Side-chain replacements in a minibinder against the flagellar export chaperone FliS

The helices and loops of FliS, a flagellar export chaperone from Myxococcota, present a mixed surface in which leucines, valines and aromatic rings lie among charged and polar groups. A binder has to cover the greasy parts without stranding a polar group, its own or the target's, away from both water and a hydrogen-bond partner. Here a helical minibinder of 67 residues faces that problem. Every structure described, and every gain, loss or lack of change, is a computational estimate rather than a measurement.

Target sequence: MSFAALQYQTARVETASPVQLVVDLYRGAIRFMRQASAFQEAGDTANRGRVLGRAHAIVSELQATLDHDHAPELCEELDRLYDFVLYQITESNIRADASLLQPAIEVMGTLEDAWTQLAGRG

Starting binder: MSEKSLVEKAKEVAEAILEVAEEHSPDSAAKFINKSIQELYEEAVKSNDDSSKSNPDILIDYIISIH

Folding the sequences together gives this model.
């Protein structure tokens, strides 16, 4: 790793907003679920599975990073919503049924709207 | 559980997120709810060799790589 690359990494970490990072993850997960629907319409099973796996990984990390010690009731509710989203992603792949993604997309979009409002305040 | 019930719950949770932020900055609220998100991003940046990659792509690609 070059000295210039290290300086770039340091600056990038120091300027990253935690709330924007959360928004980015939500948008990524939603984008991958929408891509999965498009791949299913195209009959592209391999790419559908690939992007569903990506969406699943993002939502899993959102769930894993919850701080149940500081906001236990809110985190418990988020945990349940993430469980639902993860279940819908998995079932849509197993059943080859992209309609199962729509409720998951709506839940994630509703939550993302709150985070996006926060990012706009800061 | 029905879709409408889950979406209504999501709206209630979304409002709760905004309420946490009323007593904190947006970044502090994010840390309160997702405490290790900044640490996850720091690890993603350390693992990334492509200085042209956007912040979302750095974080998302890292998450995918560890799953």
């Amino acid at each position: 790793m070059s000295f210039a690359a290290l300086q770039y990494q340091t600056a990038r970490v120091e300027t990253a907003s935690p709330v924007q990072l959360v928004v980015d993850l939500y948008r990524g997960a939603i984008r991958f679920m929408r891509q999965a629907s498009a791949f299913q319409e195209a009959g592209d099973t391999a790419n559908r599975g690939r992007v569903l796996g990506r969406a699943h990984a993002i939502v899993s990390e959102l769930q894993a990073t919850l701080d149940h010690d500081h906001a236990p009731e809110l985190c418990e509710e988020l945990d349940r919503l993430y469980d639902f989203v993860l279940y819908q992603i998995t079932e849509s792949n197993i059943r080859a049924d992209a309609s199962l993604l729509q409720p998951a997309i709506e839940v994630m979009g509703t939550l993302e709207d709150a985070w996006t409002q926060l990012a706009g305040r800061g | 559980m029905s879709e409408k019930s889950l979406v209504e719950k999501a709206k209630e949770v979304a409002e709760a997120i905004l309420e946490v932020a009323e007593e904190h900055s947006p970044d502090s609220a994010a840390k309160f709810i997702n405490k290790s998100i900044q640490e996850l991003y720091e690890e993603a940046v350390k693992s990334n060799d492509d200085s042209s990659k956007s912040n979302p792509d750095i974080l998302i690609d890292y998450i995918i790589s560890i799953h």

Each mutant is built from and compared with the reference, meaning the best design so far. Residues belong to the binder unless marked as the target's.

Mutant 1. F32->Y adds a hydroxyl to a ring in helix 2 that rests against target H70. Predicted binding is essentially unchanged. The tyrosine keeps that contact, reaches target A71 and hydrogen-bonds to the backbone of target H70. The new bond may only repay the cost of taking the hydroxyl out of water. The starting design remains the reference.

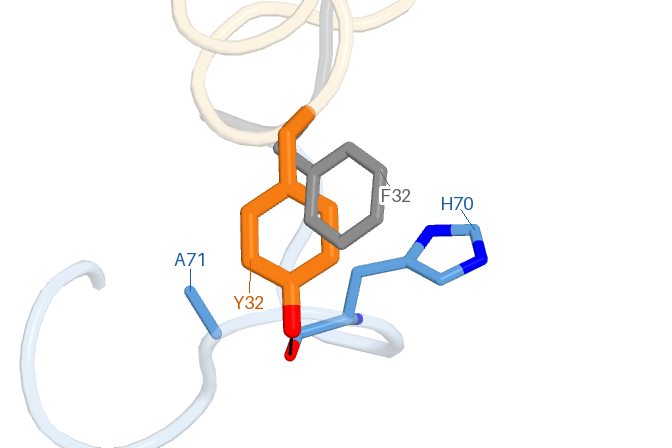
F32->Y beside target H70 and A71, with the old side chain gray, the new one orange and target residues blue, as in all the close-ups. Only one of the repeated predictions is pictured each time, with dashes for its possible hydrogen bonds; the text counts only contacts that most of the models share.

Mutant 2. K35->Q comes together with I63->E. Loop residue K35 pairs its backbone with that of target T65 and touches target D67, while I63 in helix 4 lies against target L25, A57 and E61. The mutant is predicted to bind far more weakly, and it cannot be placed reliably on the target. A carboxylate among nonpolar groups and next to another glutamate is a plausible cause, but this pair cannot separate the two replacements. Neither is kept.

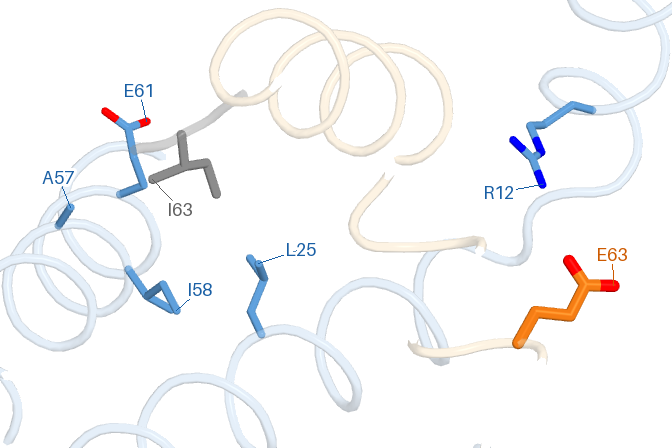
I63->E laid onto the reference pose, near target L25, A57, I58 and E61.

Mutant 3. The replacements are E3->F and I33->K. E3 in helix 1 touches target P103; I33 in helix 2 covers target L74 and W115 and shares a backbone hydrogen bond with target D67. The predicted effect is strongly negative, and both are dropped. F3 adds contact with target F84, but K33 merely grazes the target's T65 to D67 stretch, and other helix 2 contacts fall away. Putting a charge into a hydrophobic site is the likelier culprit, though it is not tested alone.

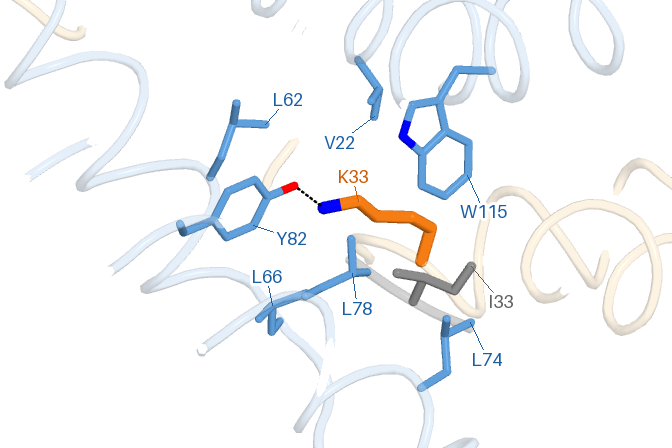
I33->K with target L66, L74, L78 and W115.

Mutant 4. P26->Y is paired with I60->R. P26, at the start of helix 2, meets target L118 and R121, and I60 in helix 4 meets target F32 and I58. This combination is computed to be highly unfavorable and is discarded. No dependable bound arrangement emerges, so there are no new contacts to read. A bulky ring in place of proline, or a charge on a nonpolar patch, could each be responsible.

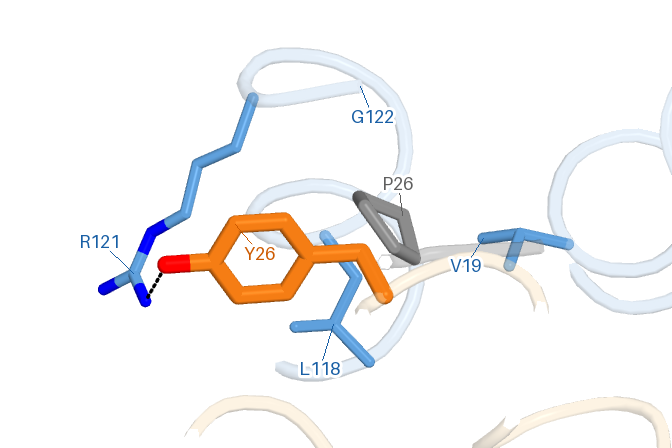
P26->Y with target V19, L118, R121 and G122.

Mutant 5. V7->R changes a helix 1 residue that sits against target E106. The mutant is predicted to bind more tightly. Arginine preserves the contact and adds a salt bridge, which probably explains the gain, since valine offers a carboxylate no partner. Nearby, L6 picks up target V107, and A14 takes over from K11 at target T110. This mutant becomes the reference.

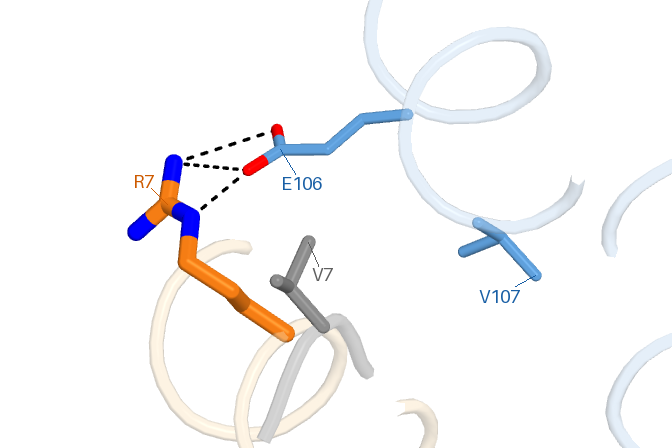
V7->R with target E106 and V107.

Mutant 6. I63->Q puts a neutral amide where isoleucine contacts target L25, A57 and E61. Predicted binding is much weaker, the complex has no trustworthy model, and I63 stays. Since an uncharged replacement does this by itself, charge repulsion is not needed to explain mutant 2. The simpler inference, fitting both glutamate and glutamine, is that this position needs a hydrophobic side chain.

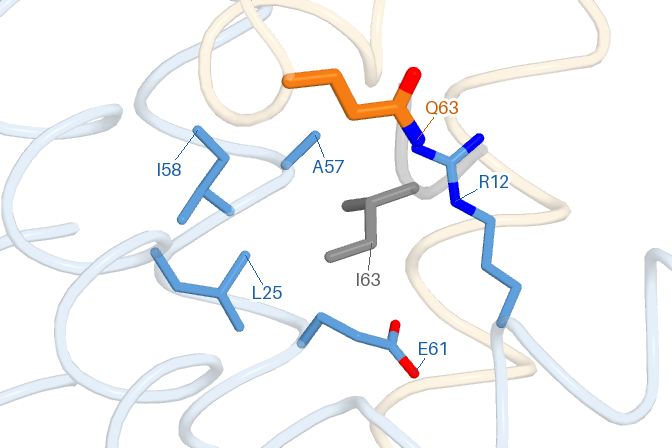
I63->Q laid onto the reference pose, near target L25, A57, I58 and E61.

Mutant 7. I33->L is combined with K53->E. I33 lies on target L74 and W115 with its backbone bonded to target D67, and the backbone of loop residue K53 hydrogen-bonds to target R12. The predicted effect is negative, so the reference stands. Leucine retains the hydrophobic contacts and adds target L78, but the bond to target D67 disappears. E53 has no lasting contact, despite a charge that might seem to suit arginine. Either lost backbone bond could account for the decline.

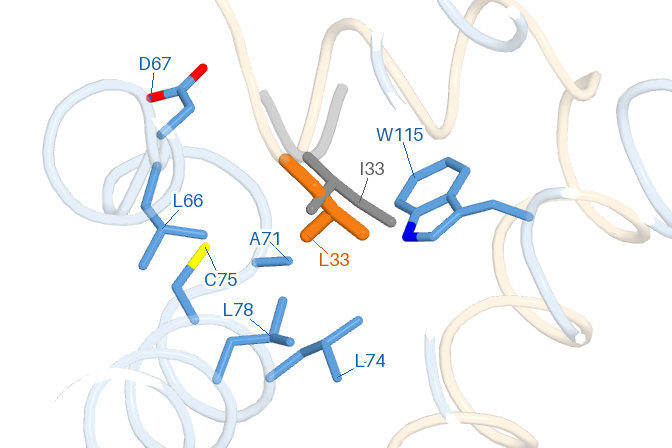
I33->L with target D67, L74, L78 and W115.

Mutant 8. N55->Y replaces a helix 4 asparagine that hydrogen-bonds to target R12. The mutant is predicted to bind more weakly and is set aside. Tyrosine finds no stable partner, Y41 loses contact with target R12, and the more distant D27 loses its hydrogen bonds to target S17 and V19. A compact amide seems to meet this arginine in a way that a long ring cannot.

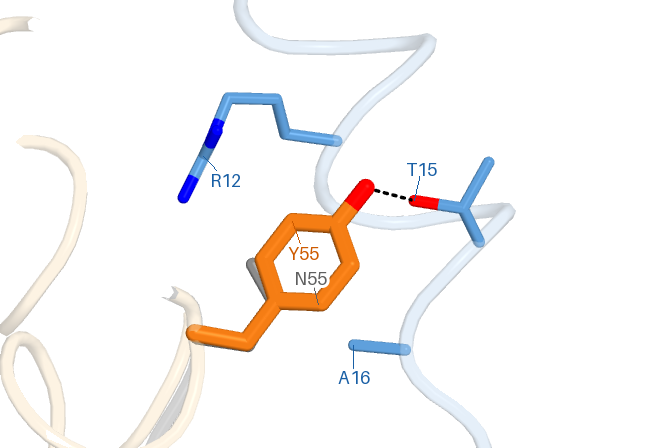
N55->Y with target R12, T15 and A16.

Mutant 9. K46->R exchanges one positive side chain for another in helix 3, where the lysine only brushes target Q9. The computed effect is neutral. Arginine is just as peripheral, so it presumably has little to gain, and the lapse of Y41's contact with target R12 carries no evident cost. K46 is retained.

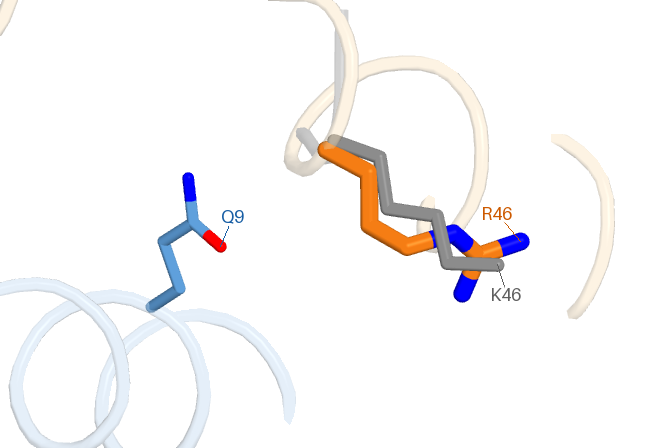
K46->R near target Q9.

Mutant 10. N34->H alters the loop after helix 2, where asparagine hydrogen-bonds to target T65 and the backbone of target L62. The replacement is computed to be favorable. Histidine keeps both bonds, adds another to target Y82, and nestles among target V22, L62, L66, Y82 and W115. Its ring appears to fill a largely hydrophobic pocket while still satisfying the polar groups there. H34 joins R7 in the new reference.

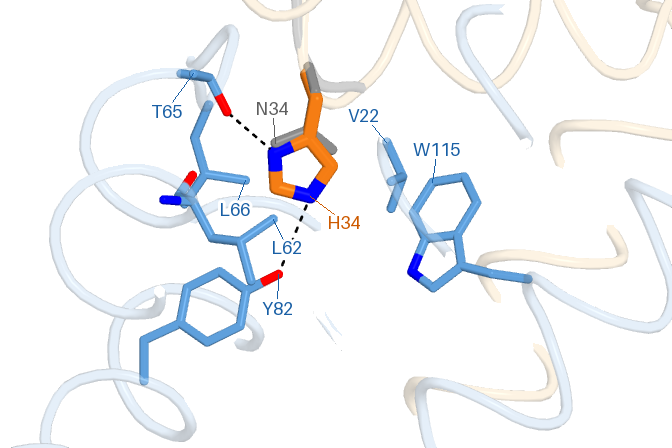
N34->H with target V22, L62, T65, L66, Y82 and W115.

Mutant 11. I37->G removes a helix 3 side chain that lies against target L21 and V22. Much weaker binding is predicted, and the isoleucine is kept. Glycine makes only glancing contact with target L21 and T65, and P26 and D27 lose contacts as well. The likely costs are an unfilled hydrophobic space and a less stable helix.

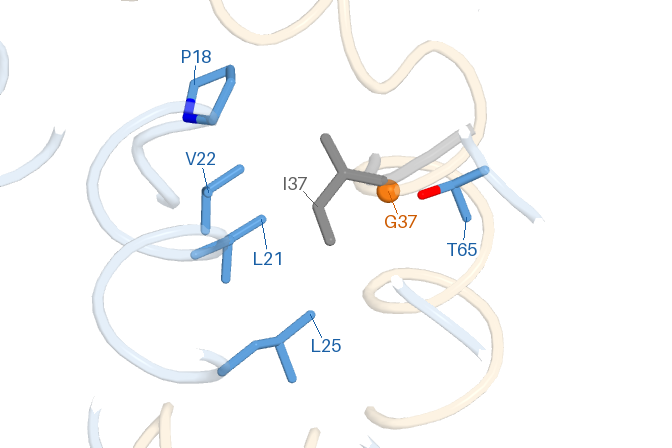
I37->G with target P18, L21, V22, L25 and T65.

Mutant 12. F32->Y is made on the reference carrying R7 and H34, in which the phenylalanine touches both target H70 and A71. The predicted effect is negligible. As in mutant 1, tyrosine holds the ring contacts and bonds to the backbone of target H70, a reminder that an extra hydrogen bond need not raise predicted affinity. The reference does not change.

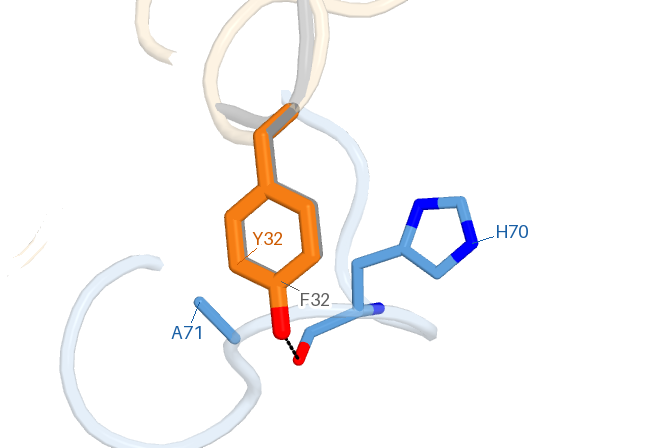
F32->Y with target H70 and A71.

Mutant 13. E22->R reverses a charge in helix 1, at a position with no persistent target contact. The mutant is predicted to bind about as well as the reference and is not adopted. Arginine finds no partner either, which fits a position outside the interface. E3 slips off target P103 and I63 off target I58, without apparent consequence.

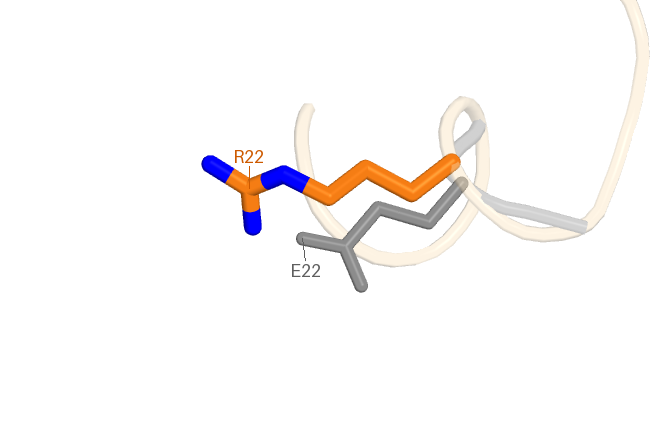
E22->R, with no target residue close enough to be drawn.

Mutant 14. K31->L and F32->Y change neighbors in helix 2. K31 touches target P18, and F32 touches target H70 and A71. The predicted effect is positive. L31 stays against the proline, and Y32 makes its familiar backbone bond. Because F32->Y alone was neutral on this same reference, the gain points to L31, by itself or in concert with Y32. Leucine may suit the nonpolar proline ring better than lysine does, although its contact partner is the same. Both replacements enter the reference.

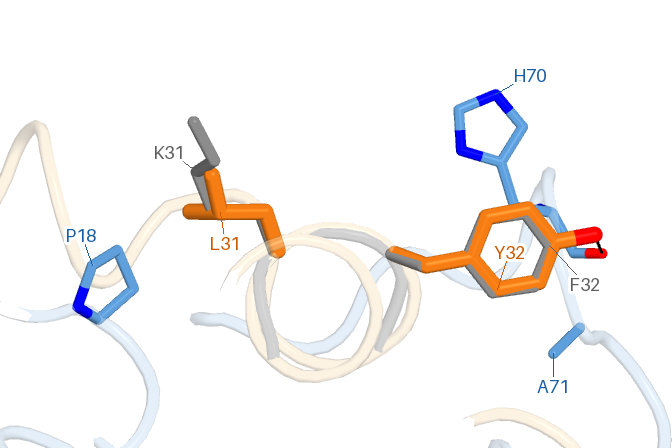
K31->L and F32->Y with target P18, H70 and A71.

Mutant 15. R7->K accompanies Y41->Q. R7 forms the salt bridge with target E106, and Y41 in helix 3 covers target A16 and L21. Together they are computed to be unfavorable, and neither is carried forward. Lysine maintains the salt bridge, whereas glutamine keeps only target L21, and neighboring E42 leaves target V13. Loss of the aromatic surface is the more plausible cause, though the lysine may contribute.

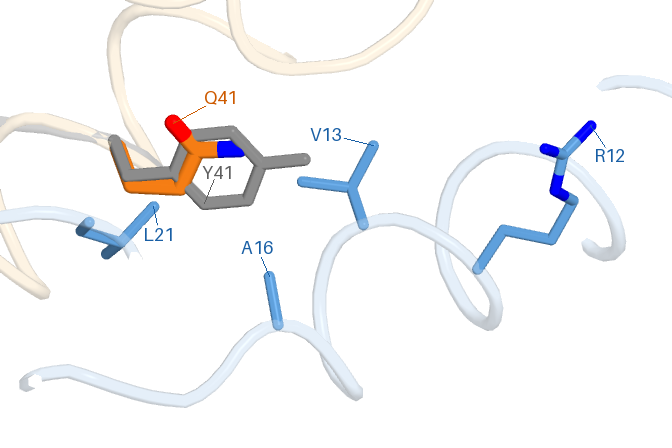
Y41->Q with target R12, V13, A16 and L21.

Mutant 16. P56->A replaces a proline near the start of helix 4 that rests against target D24. Predicted binding hardly moves. Alanine makes the same contact, suggesting that a small side chain is enough and the ring is dispensable. The reference keeps P56.

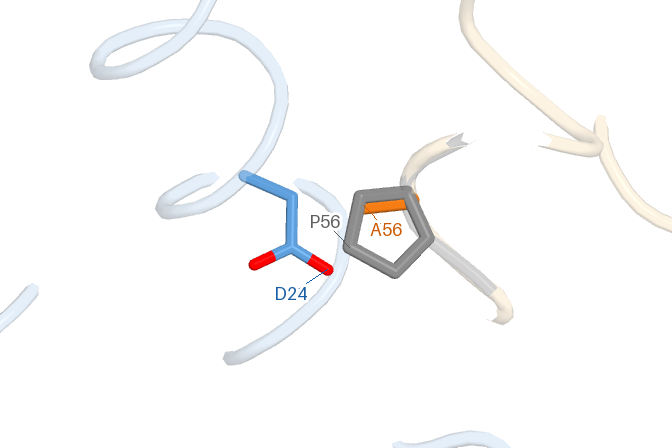
P56->A beside target D24.

Mutant 17. S65->A removes a hydroxyl near the end of helix 4, where serine has no regular contact with the target. No appreciable change is computed, and S65 remains. Alanine also stays clear of the target, and its greater preference for helices brings no visible benefit.

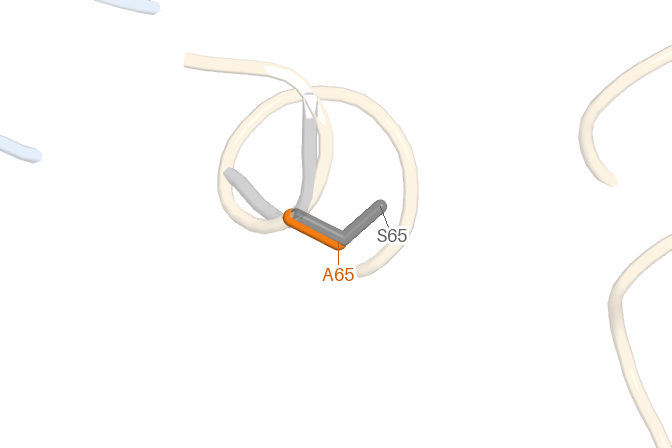
S65->A, with no target residue close enough to be drawn.

Mutant 18. K35->Q is made alone, at the loop position that pairs with the backbone of target T65 and touches target D67. The predicted effect is neutral, so K35 stays. Glutamine preserves both interactions, implying that the main chain matters more here than the charge. Although the reference has since changed, this further implicates I63->E in mutant 2.

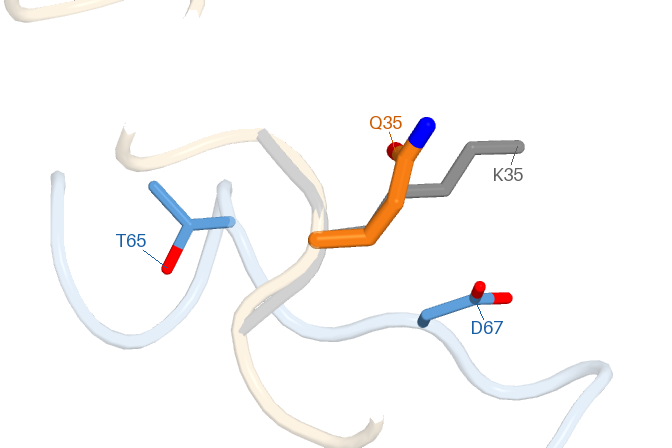
K35->Q with target T65 and D67.

Mutant 19. P26->L replaces the proline that now contacts target V19, L118 and R121. The mutant is predicted to bind more weakly and is not kept. Leucine fails to settle against the target, and adjacent D27 loses its hydrogen bonds to target S17 and V19. Proline's compact, rigid ring probably sets up the start of helix 2, a reading also consistent with the tyrosine in mutant 4.

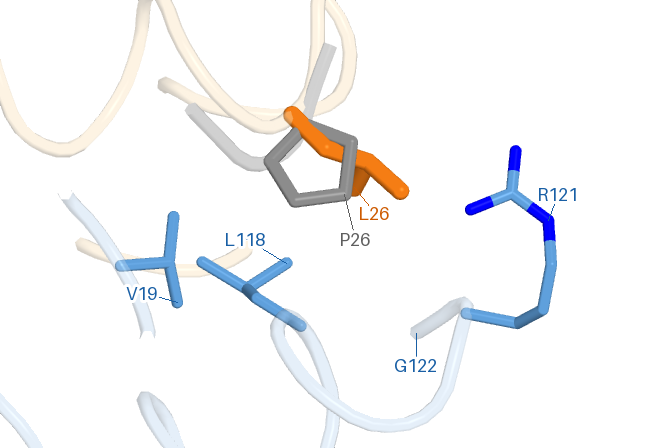
P26->L with target V19, L118, R121 and G122.

The best design overall is mutant 14, which carries V7->R, K31->L, F32->Y and N34->H. It is predicted to bind far more tightly than the starting design, and its interface is modelled with confidence.

Final binder: MSEKSLREKAKEVAEAILEVAEEHSPDSAALYIHKSIQELYEEAVKSNDDSSKSNPDILIDYIISIH

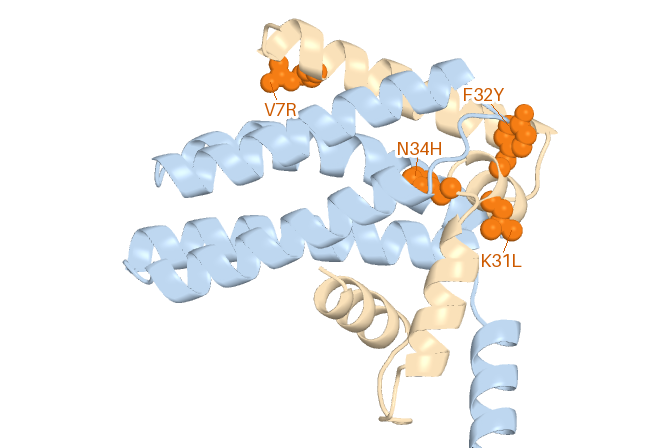
The final complex, with the target pale blue, the binder pale orange and the side chains that differ from the start as orange spheres.

For this target, the predictions favor hydrophobic side chains at the center of the interface: I63 against target L25, A57 and I58, and I37 against target L21. With less certainty, because they were changed only in pairs, they favor I33 on target L74 and W115, I60 on target F32 and I58, Y41 on target A16 and L21, and L31 on target P18. Along helix 1, V13, I17 and L18 cover further nonpolar surface in the model but were never varied.

Polar side chains are favored where they meet a specific partner: a positive charge at position 7 for target E106, histidine at 34 to fill its pocket and bond to target L62, T65 and Y82, and asparagine at 55 for target R12. Proline is preferred at 26, next to the hydrogen bonds made by D27. Positions 22, 32, 35, 46, 56 and 65 tolerate the replacements tried, with no predicted gain from any of them alone.

The predictions argue against polar or charged groups on the hydrophobic patches, against cutting a side chain that covers such a patch down to glycine, and against larger residues at 26 and 55. They also suggest preserving the backbone hydrogen bonds to target R12, T65 and D67.